# Shaping a minibinder against Cas2

The target is the CRISPR-associated endoribonuclease Cas2 from Methanosarcina. The site spans several strands and nearby loops, with a mix of nonpolar and charged side chains.

Target sequence: MLLWLIYDITDNSLRYRVCETCKDFGLFRVQKSVFFGELDADKTASILDKMEDILNDENKTEHDSVLILPVCRACLSKMLAAGRMFDAGLYTDRECVILG

The starting binder, a helical protein of 63 residues: SAFESLVRAIVEVMMDKVRAGWSKEAGRRMGRIFFEVMARDASEERKRIAERFKKAYEDLLNQ

Structure prediction before any mutation:
């Protein structure tokens, strides 16, 4: 599954742990606090569990969040190359995830 | 620019989710997170670009 992962974390230590987790899962850092890559179902579940563990910390603020936006490859091609995808339910049932 | 291309790519994903029936509350929360991240420590030019896409996204949410 192709996805964007974007985070807003106040505490420096927690933010570092989130950033290193993204790298450990093989996501590519596009810019500060923004990652992009492909994870299979097992790795997607694992990164979600890891991020929940990191955010279960006394130094988390109420505004700290991790946002995960699944992207289909055809949708990404449409956005970059003005192509069109047939929209007959080819998307997975995976929804955007907001942790925090 | 590379920044504008990044913002457009992500906002178009977010708008597609909203058009597909994602709740307005989830859409607003997603927008708050994304646009705060894009504007943090941004130059005035980058803030202006992000604000343009933010307005388009908010207009969709308010339909």
């Amino acid at each position: 599954m192709l996805l964007w992962l974007i985070y807003d974390i106040t505490d420096n230590s927690l933010r570092y742990r989130v950033c290193e987790t993204c790298k450990d899962f093989g996501l590519f850092r596009v810019q500060k606090s923004v990652f992009f890559g492909e994870l299979d179902a097992d790795k997607t579940a694992s990164i979600l569990d890891k991020m929940e563990d990191i955010l279960n910390d006394e130094n988390k603020t109420e505004h700290d969040s991790v946002l995960i936006l699944p992207v289909c490859r055809a949708c990404l091609s449409k956005m970059l190359a003005a192509g069109r995808m047939f929209d007959a339910g080819l998307y997975t049932d995976r929804e955007c995830v907001i942790l925090g | 620019s590379a920044f504008e291309s990044l913002v457009r790519a992500i906002v178009e994903v977010m708008m597609d989710k909203v058009r597909a029936g994602w709740s307005k509350e989830a859409g607003r929360r997603m927008g708050r997170i994304f646009f705060e991240v894009m504007a943090r420590d941004a130059s005035e030019e980058r803030k202006r670009i992000a604000e343009r896409f933010k307005k388009a996204y908010e207009d969709l949410l308010n339909q």

All structures and binding changes described here are computed predictions, not measurements. Each trial is compared with the baseline, the best design up to that point.

## The helices and their connecting loops

Where does changing Glu36 to Asn, in the binder's second helix, place the design relative to the start? The starting binder cannot be placed reliably on the target, so the glutamate's contacts are unknown.

Far ahead in predicted binding, and this becomes the baseline. Asn36 just grazes target Asp8, so the likely benefit is the removal of a negative charge beside an acidic residue.

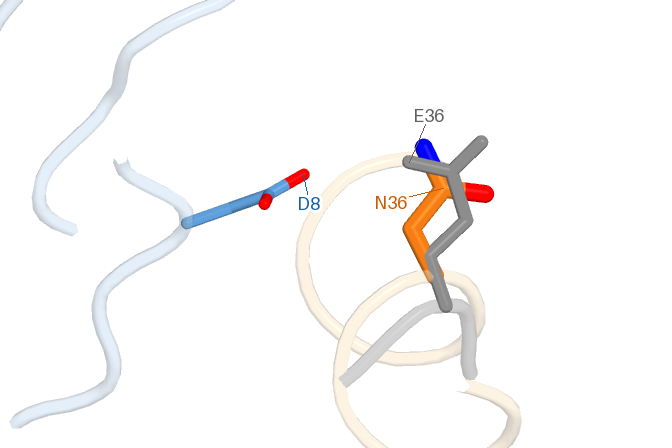
Binder Glu36 to Asn near target Asp8, with the old side chain in gray, the new one in orange and the target in blue. Only one of the repeated predictions is pictured each time, with dashes for its possible hydrogen bonds; the text follows the consensus of the predictions, so the two can differ.

Is the binder stronger or weaker with Arg8 to Tyr and Glu12 to Gln in the first helix, plus Met30 to Ser in the second? Arg8 has no lasting partner, Glu12 brushes target Met79, and Met30 rests on target Leu67 and Leu69.

Stronger, by prediction, and all three changes carry forward. Tyr8 stays unengaged, Gln12 settles against target Met79, and Ser30 keeps only Leu67. Among other shifts, binder Lys17 gains a hydrogen bond to the target's Pro70 backbone. No single change can take the credit.

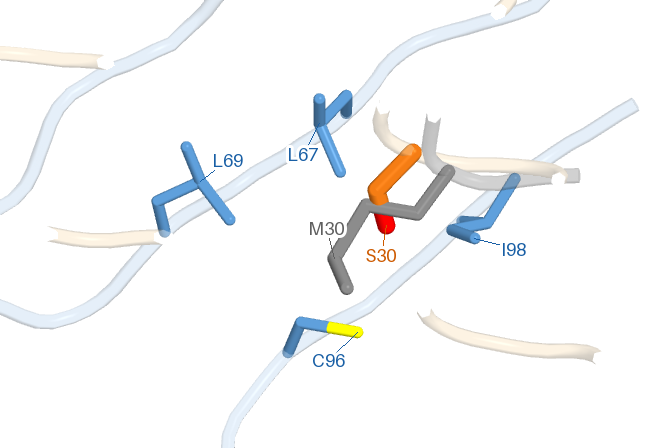
Binder Met30 to Ser, with target Leu67, Leu69, Cys96 and Ile98.

How does Trp22 to Met affect binding? This tryptophan, in the loop after the binder's first helix, lies against target Leu69 and Cys96.

It boosts predicted binding and joins the baseline. Met22 keeps the Cys96 contact, while binder Lys17 now meets target Glu95 and hydrogen-bonds to its backbone. A slimmer, flexible side chain may let that target loop sit closer.

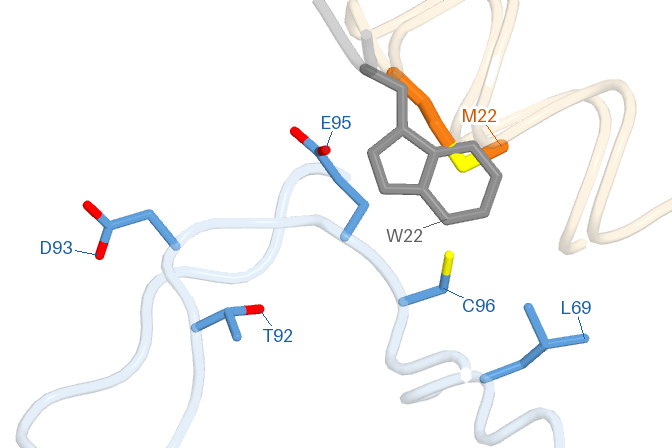
Binder Trp22 to Met, with target Leu69, Glu95 and Cys96.

Where does a binder with Ala26 to Lys, Ser30 to Met and Arg40 to Lys stand? In the second helix, Ala26 skims target Cys96 and Ile98 and Ser30 meets target Leu67; in the following loop, Arg40 forms a salt bridge with target Asp8.

About level in predicted binding, so the baseline stays. Lys26 forms a salt bridge with target Glu95 and a hydrogen bond to the Cys96 backbone, Met30 spans target Leu67 and Cys96, and Lys40 keeps the Asp8 bridge. Binder Lys17 loses its bond to Glu95, so gains and losses may cancel.

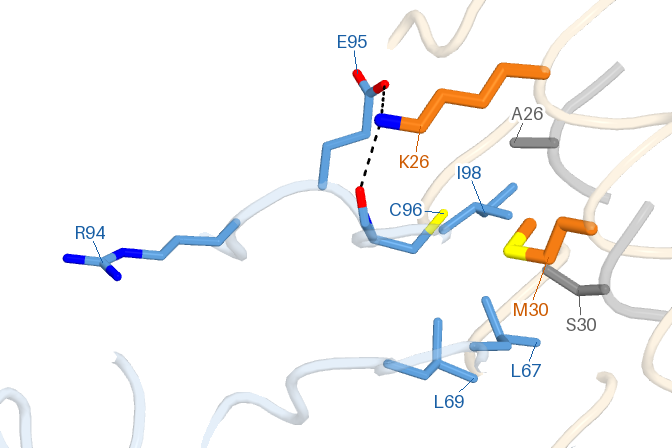
Binder Ser30 to Met and Ala26 to Lys, with target Leu67, Glu95 and Cys96.

Would you call the binder stronger or weaker after Arg29 to Thr, Val37 to Met and Arg40 to His? In the second helix, Arg29 leans on target Ile98 and hydrogen-bonds to the Gly100 backbone, while Val37 covers target Ile6 and Asp8. Arg40 pairs with that same aspartate.

Much weaker, as modelled, and the changes are dropped. No dependable bound arrangement emerges. Losing the arginines' polar contacts or crowding the valine's space could each contribute.

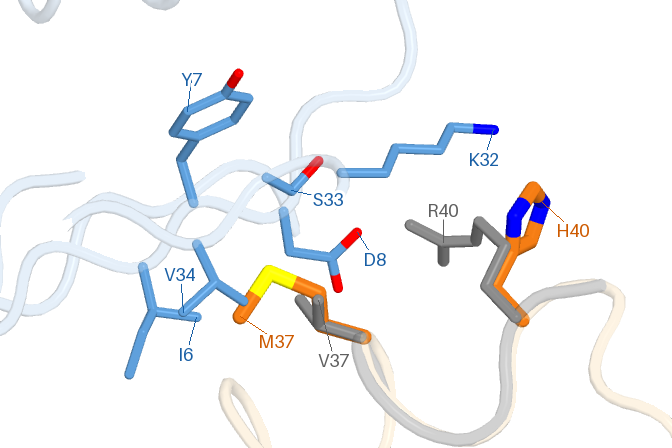
Binder Val37 to Met and Arg40 to His, overlaid on the earlier design's pose, with target Ile6, Asp8 and Lys32.

What does Ala26 to Gly do to binding? The binder's alanine has only faint contact with target Cys96 and Ile98.

It erodes predicted binding, so alanine stays. Gly26 still grazes Ile98, and the contacts explain little. Glycine's flexibility probably makes the second helix less stable.

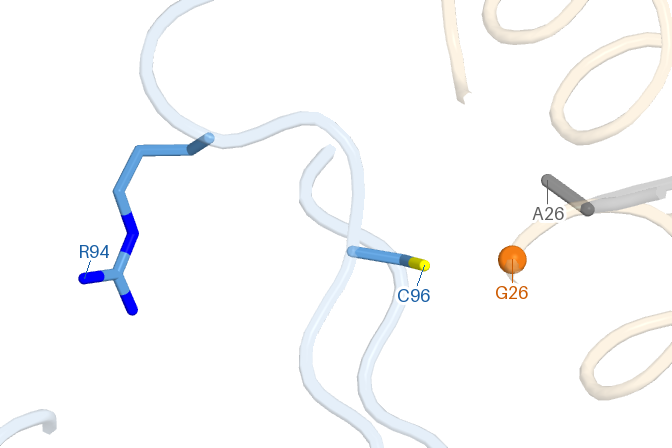
Binder Ala26 to Gly, with target Arg94 and Cys96.

Where do Ala20 to Tyr, Met22 to Tyr and Arg29 to Tyr leave the binder? Ala20, in the first helix, has no regular partner; Met22 touches target Cys96, and Arg29 holds target Ile98 and Gly100.

Far behind the baseline in the prediction, so none is kept. Tyr20 remains free and Tyr22 retains Cys96. Tyr29 keeps Ile98 but hydrogen-bonds to target Ser65 instead of Gly100, and binder Lys17 no longer nestles against target Glu95. The rings may fit poorly together, though their effects cannot be separated.

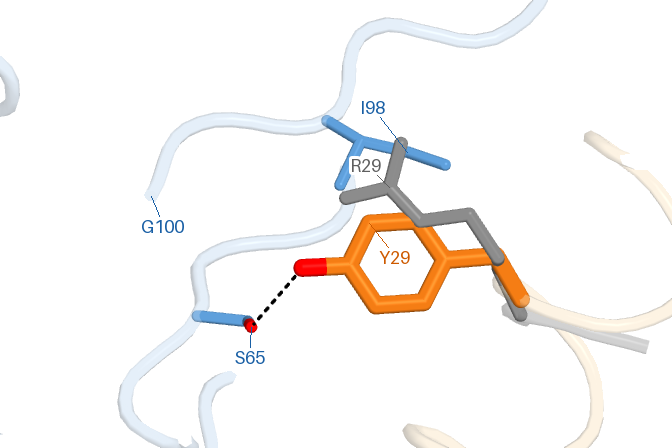
Binder Arg29 to Tyr, with target Ser65, Ile98 and Gly100.

Do Met22 to Asn, Ala26 to Ile and Phe34 to Glu make a stronger or weaker binder? Met22 contacts target Cys96, Ala26 brushes target Cys96 and Ile98, and Phe34, in the second helix, sits on target Ile6.

Much weaker is the prediction, and the baseline holds. The variant has no reliable placement. Putting a charge against nonpolar Ile6 is a plausible cause, but the polar residue at binder position 22 may also cost something.

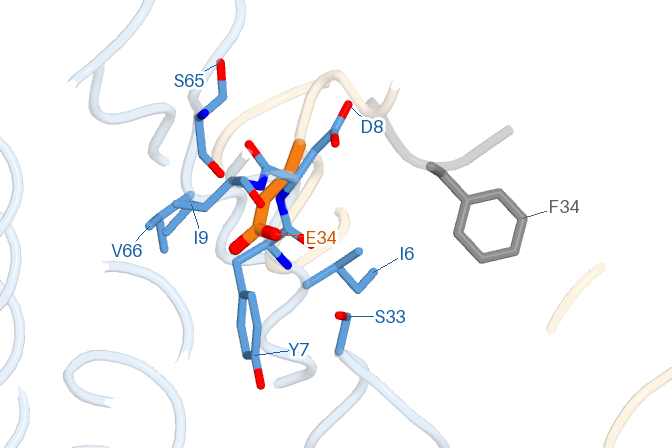
Binder Phe34 to Glu, overlaid on the earlier design's pose, with target Ile6, Asp8 and Ser65.

## Around target Pro70 and Asp8

How does Val13 to Asp alter binding? This valine, in the binder's first helix, rests against target Val71.

It erodes computed binding and is set aside. Asp13 makes only glancing contact with target Trp4 and the stretch from Leu69 to Cys72, and binder Lys17 loses its hydrogen bond to target Glu95. This largely nonpolar patch probably offers a carboxylate little in exchange for shedding water.

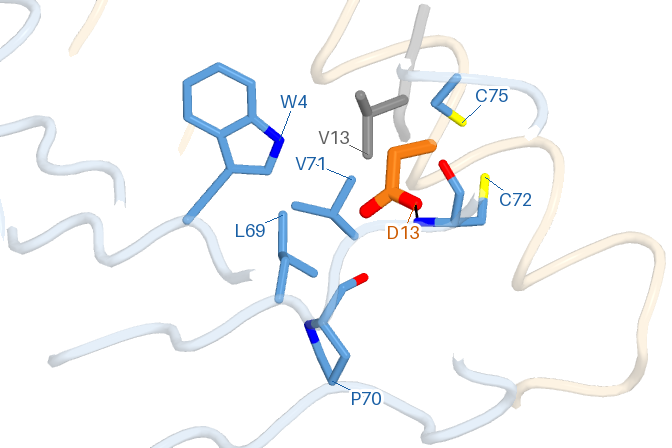
Binder Val13 to Asp, with target Trp4, Leu69, Pro70 and Val71.

Where does Lys17 to His stand against the baseline? From the binder's first helix, the lysine lies along target Leu69, Pro70 and Glu95, hydrogen-bonding to the backbones of the last two.

About level in modelled binding, and lysine stays. His17 keeps only Pro70, hydrogen bond included, which suggests that the other contacts are not essential.

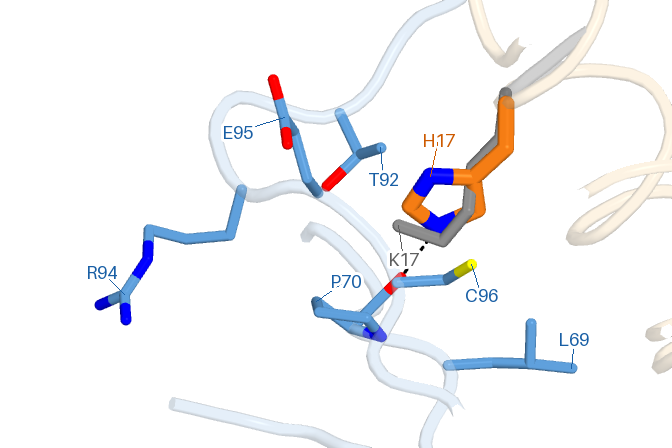
Binder Lys17 to His, with the old binder overlaid on the new pose, near target Leu69, Pro70 and Glu95.

Is the binder stronger or weaker with Arg40 to Lys alone? The loop arginine's partner is target Asp8.

Neither: predicted binding is comparable, and the baseline is unchanged. Lys40 preserves the salt bridge, so either positive side chain seems to serve. Binder Lys17 adds hydrogen bonds to target Thr92 and the Arg94 backbone, without evident benefit.

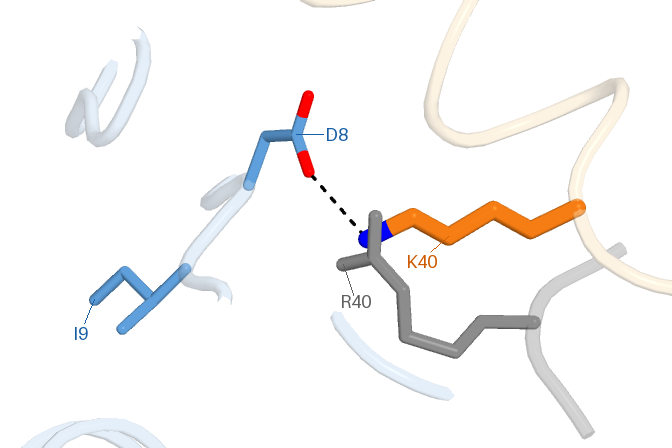
Binder Arg40 to Lys, with target Asp8 and Ile9.

What happens to binding with Val13 to Ile, Lys17 to Leu and Val37 to Arg? Binder Val13 touches target Val71, Lys17 holds target Leu69, Pro70 and Glu95, and Val37 covers target Ile6 and Asp8.

Predicted binding erodes sharply, and all three are discarded. Ile13 only skims the target, and Leu17 meets target Arg94 without the former hydrogen bonds. Arg37 keeps Ile6 and hydrogen-bonds to target Ser33 and the Lys32 backbone, but sits near that lysine's positive charge. Binder Asp41 loses its salt bridge to Lys32. Both repulsion and the lost bonds may matter.

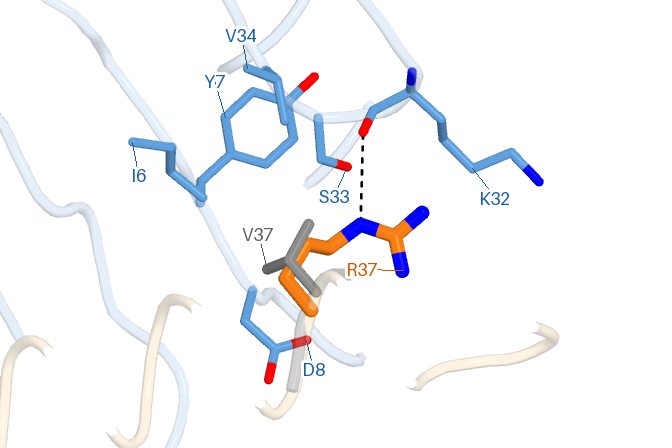
Binder Val37 to Arg, with target Ile6, Asp8, Lys32 and Ser33.

Where does the binder rank with Arg40 to Asn, which replaces the salt-bridge partner of target Asp8?

Roughly level with the baseline, by prediction, so arginine stays. Asn40 lacks the bridge and merely brushes target Lys32. The ion pair may be worth little because water competes for both charges.

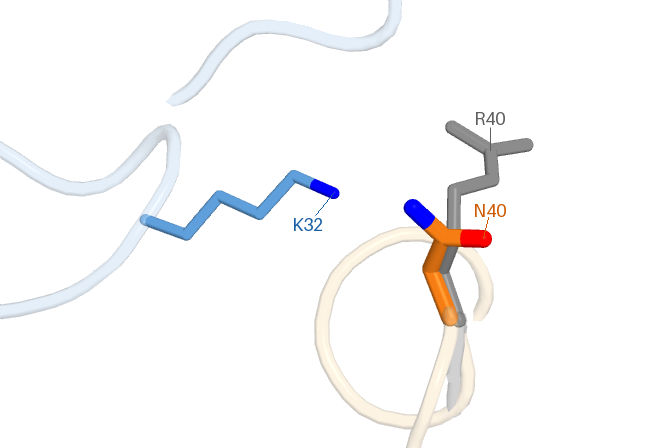
Binder Arg40 to Asn, with the old binder overlaid on the new pose, near target Lys32.

## Along the target's strands

Would Ala26 to Ile alone make the binder stronger or weaker? The alanine lies just within reach of target Cys96 and Ile98.

Neither; expected binding is similar, and the change is not kept. Ile26 touches the same pair lightly. Binder Ile33 gains contact with target Ile98 while binder Arg29 loses its bond to target Gly100, perhaps an even trade.

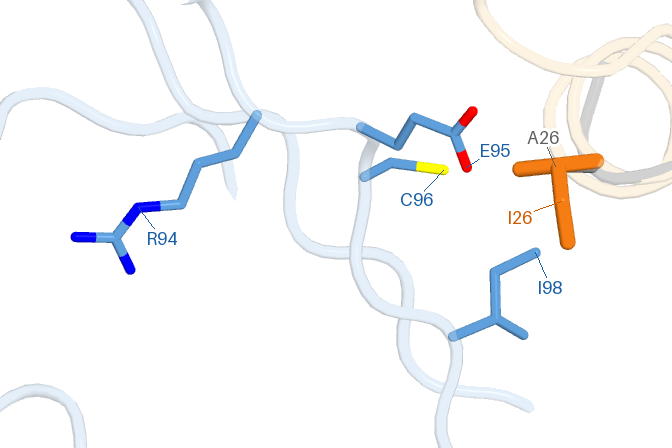
Binder Ala26 to Ile, with target Cys96 and Ile98.

How does Arg46 to Glu, in the binder's third helix, affect binding? The arginine grazes target Gln31.

It leaves predicted binding about as it is, and the baseline stands. Glu46 finds no consistent partner. Binder Met38 picks up Gln31, and binder Phe34 loses target Ile6. Position 46 is probably too peripheral for its charge to matter.

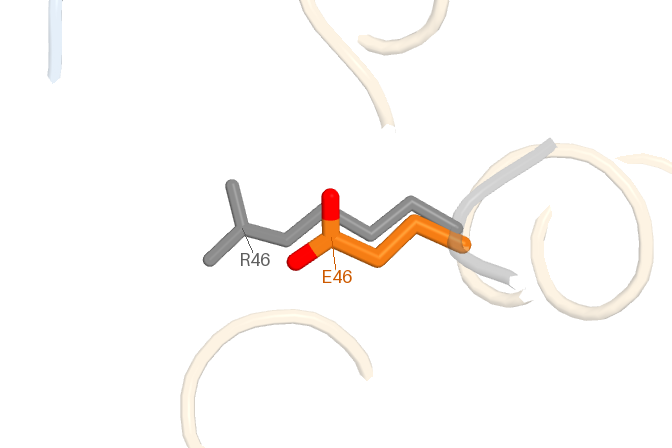
Binder Arg46 to Glu, with the old binder overlaid on the new pose.

Where does Ile10 to Phe put the design? This isoleucine, in the binder's first helix, fits against target Trp4 and Ile6.

Far behind the baseline in computed binding, so isoleucine stays. Phe10 leaves both partners for target Leu69, and binder Lys17 loses its hold on target Glu95. The ring is probably too bulky for the original space, disturbing contacts farther along the helix.

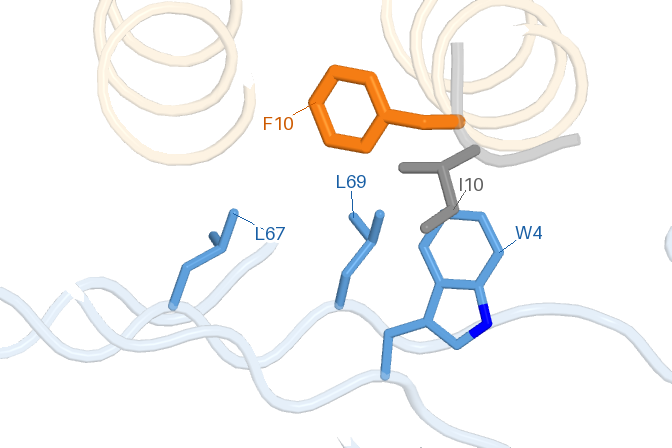
Binder Ile10 to Phe, with the old binder overlaid on the new pose, near target Trp4, Leu67 and Leu69.

## The whole interface

The best design carries Arg8 to Tyr, Glu12 to Gln, Trp22 to Met, Met30 to Ser and Glu36 to Asn. It is predicted to bind far better than the start, with a confidently modelled interface.

Its sequence: SAFESLVYAIVQVMMDKVRAGMSKEAGRRSGRIFFNVMARDASEERKRIAERFKKAYEDLLNQ

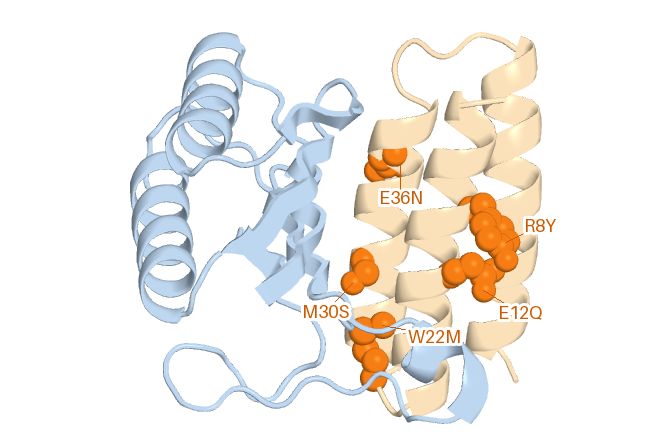
The final complex, with the target in pale blue, the binder in pale orange and side chains that differ from the start as orange spheres.

The predictions favor nonpolar binder side chains of fitting size: Ile10 against target Trp4 and Ile6, Val13 against target Val71, and methionine over tryptophan at position 22, against target Cys96. Binder Leu6, Met14, Ile33, Phe34 and Val37 extend this surface, though none is tested alone.

Among polar binder positions, they favor neutral asparagine at 36, near target Asp8, and accept lysine or histidine at 17, bonding to the target's Pro70 backbone. Binder Arg29 and Asp41 add links to target Gly100 and Lys32, while binder positions 40 and 46 are tolerant.

They disfavor glutamate at binder position 36, aspartate at 13, phenylalanine at 10 and glycine at 26. Charges at 34 and 37 also look risky, although that evidence comes only from combined changes.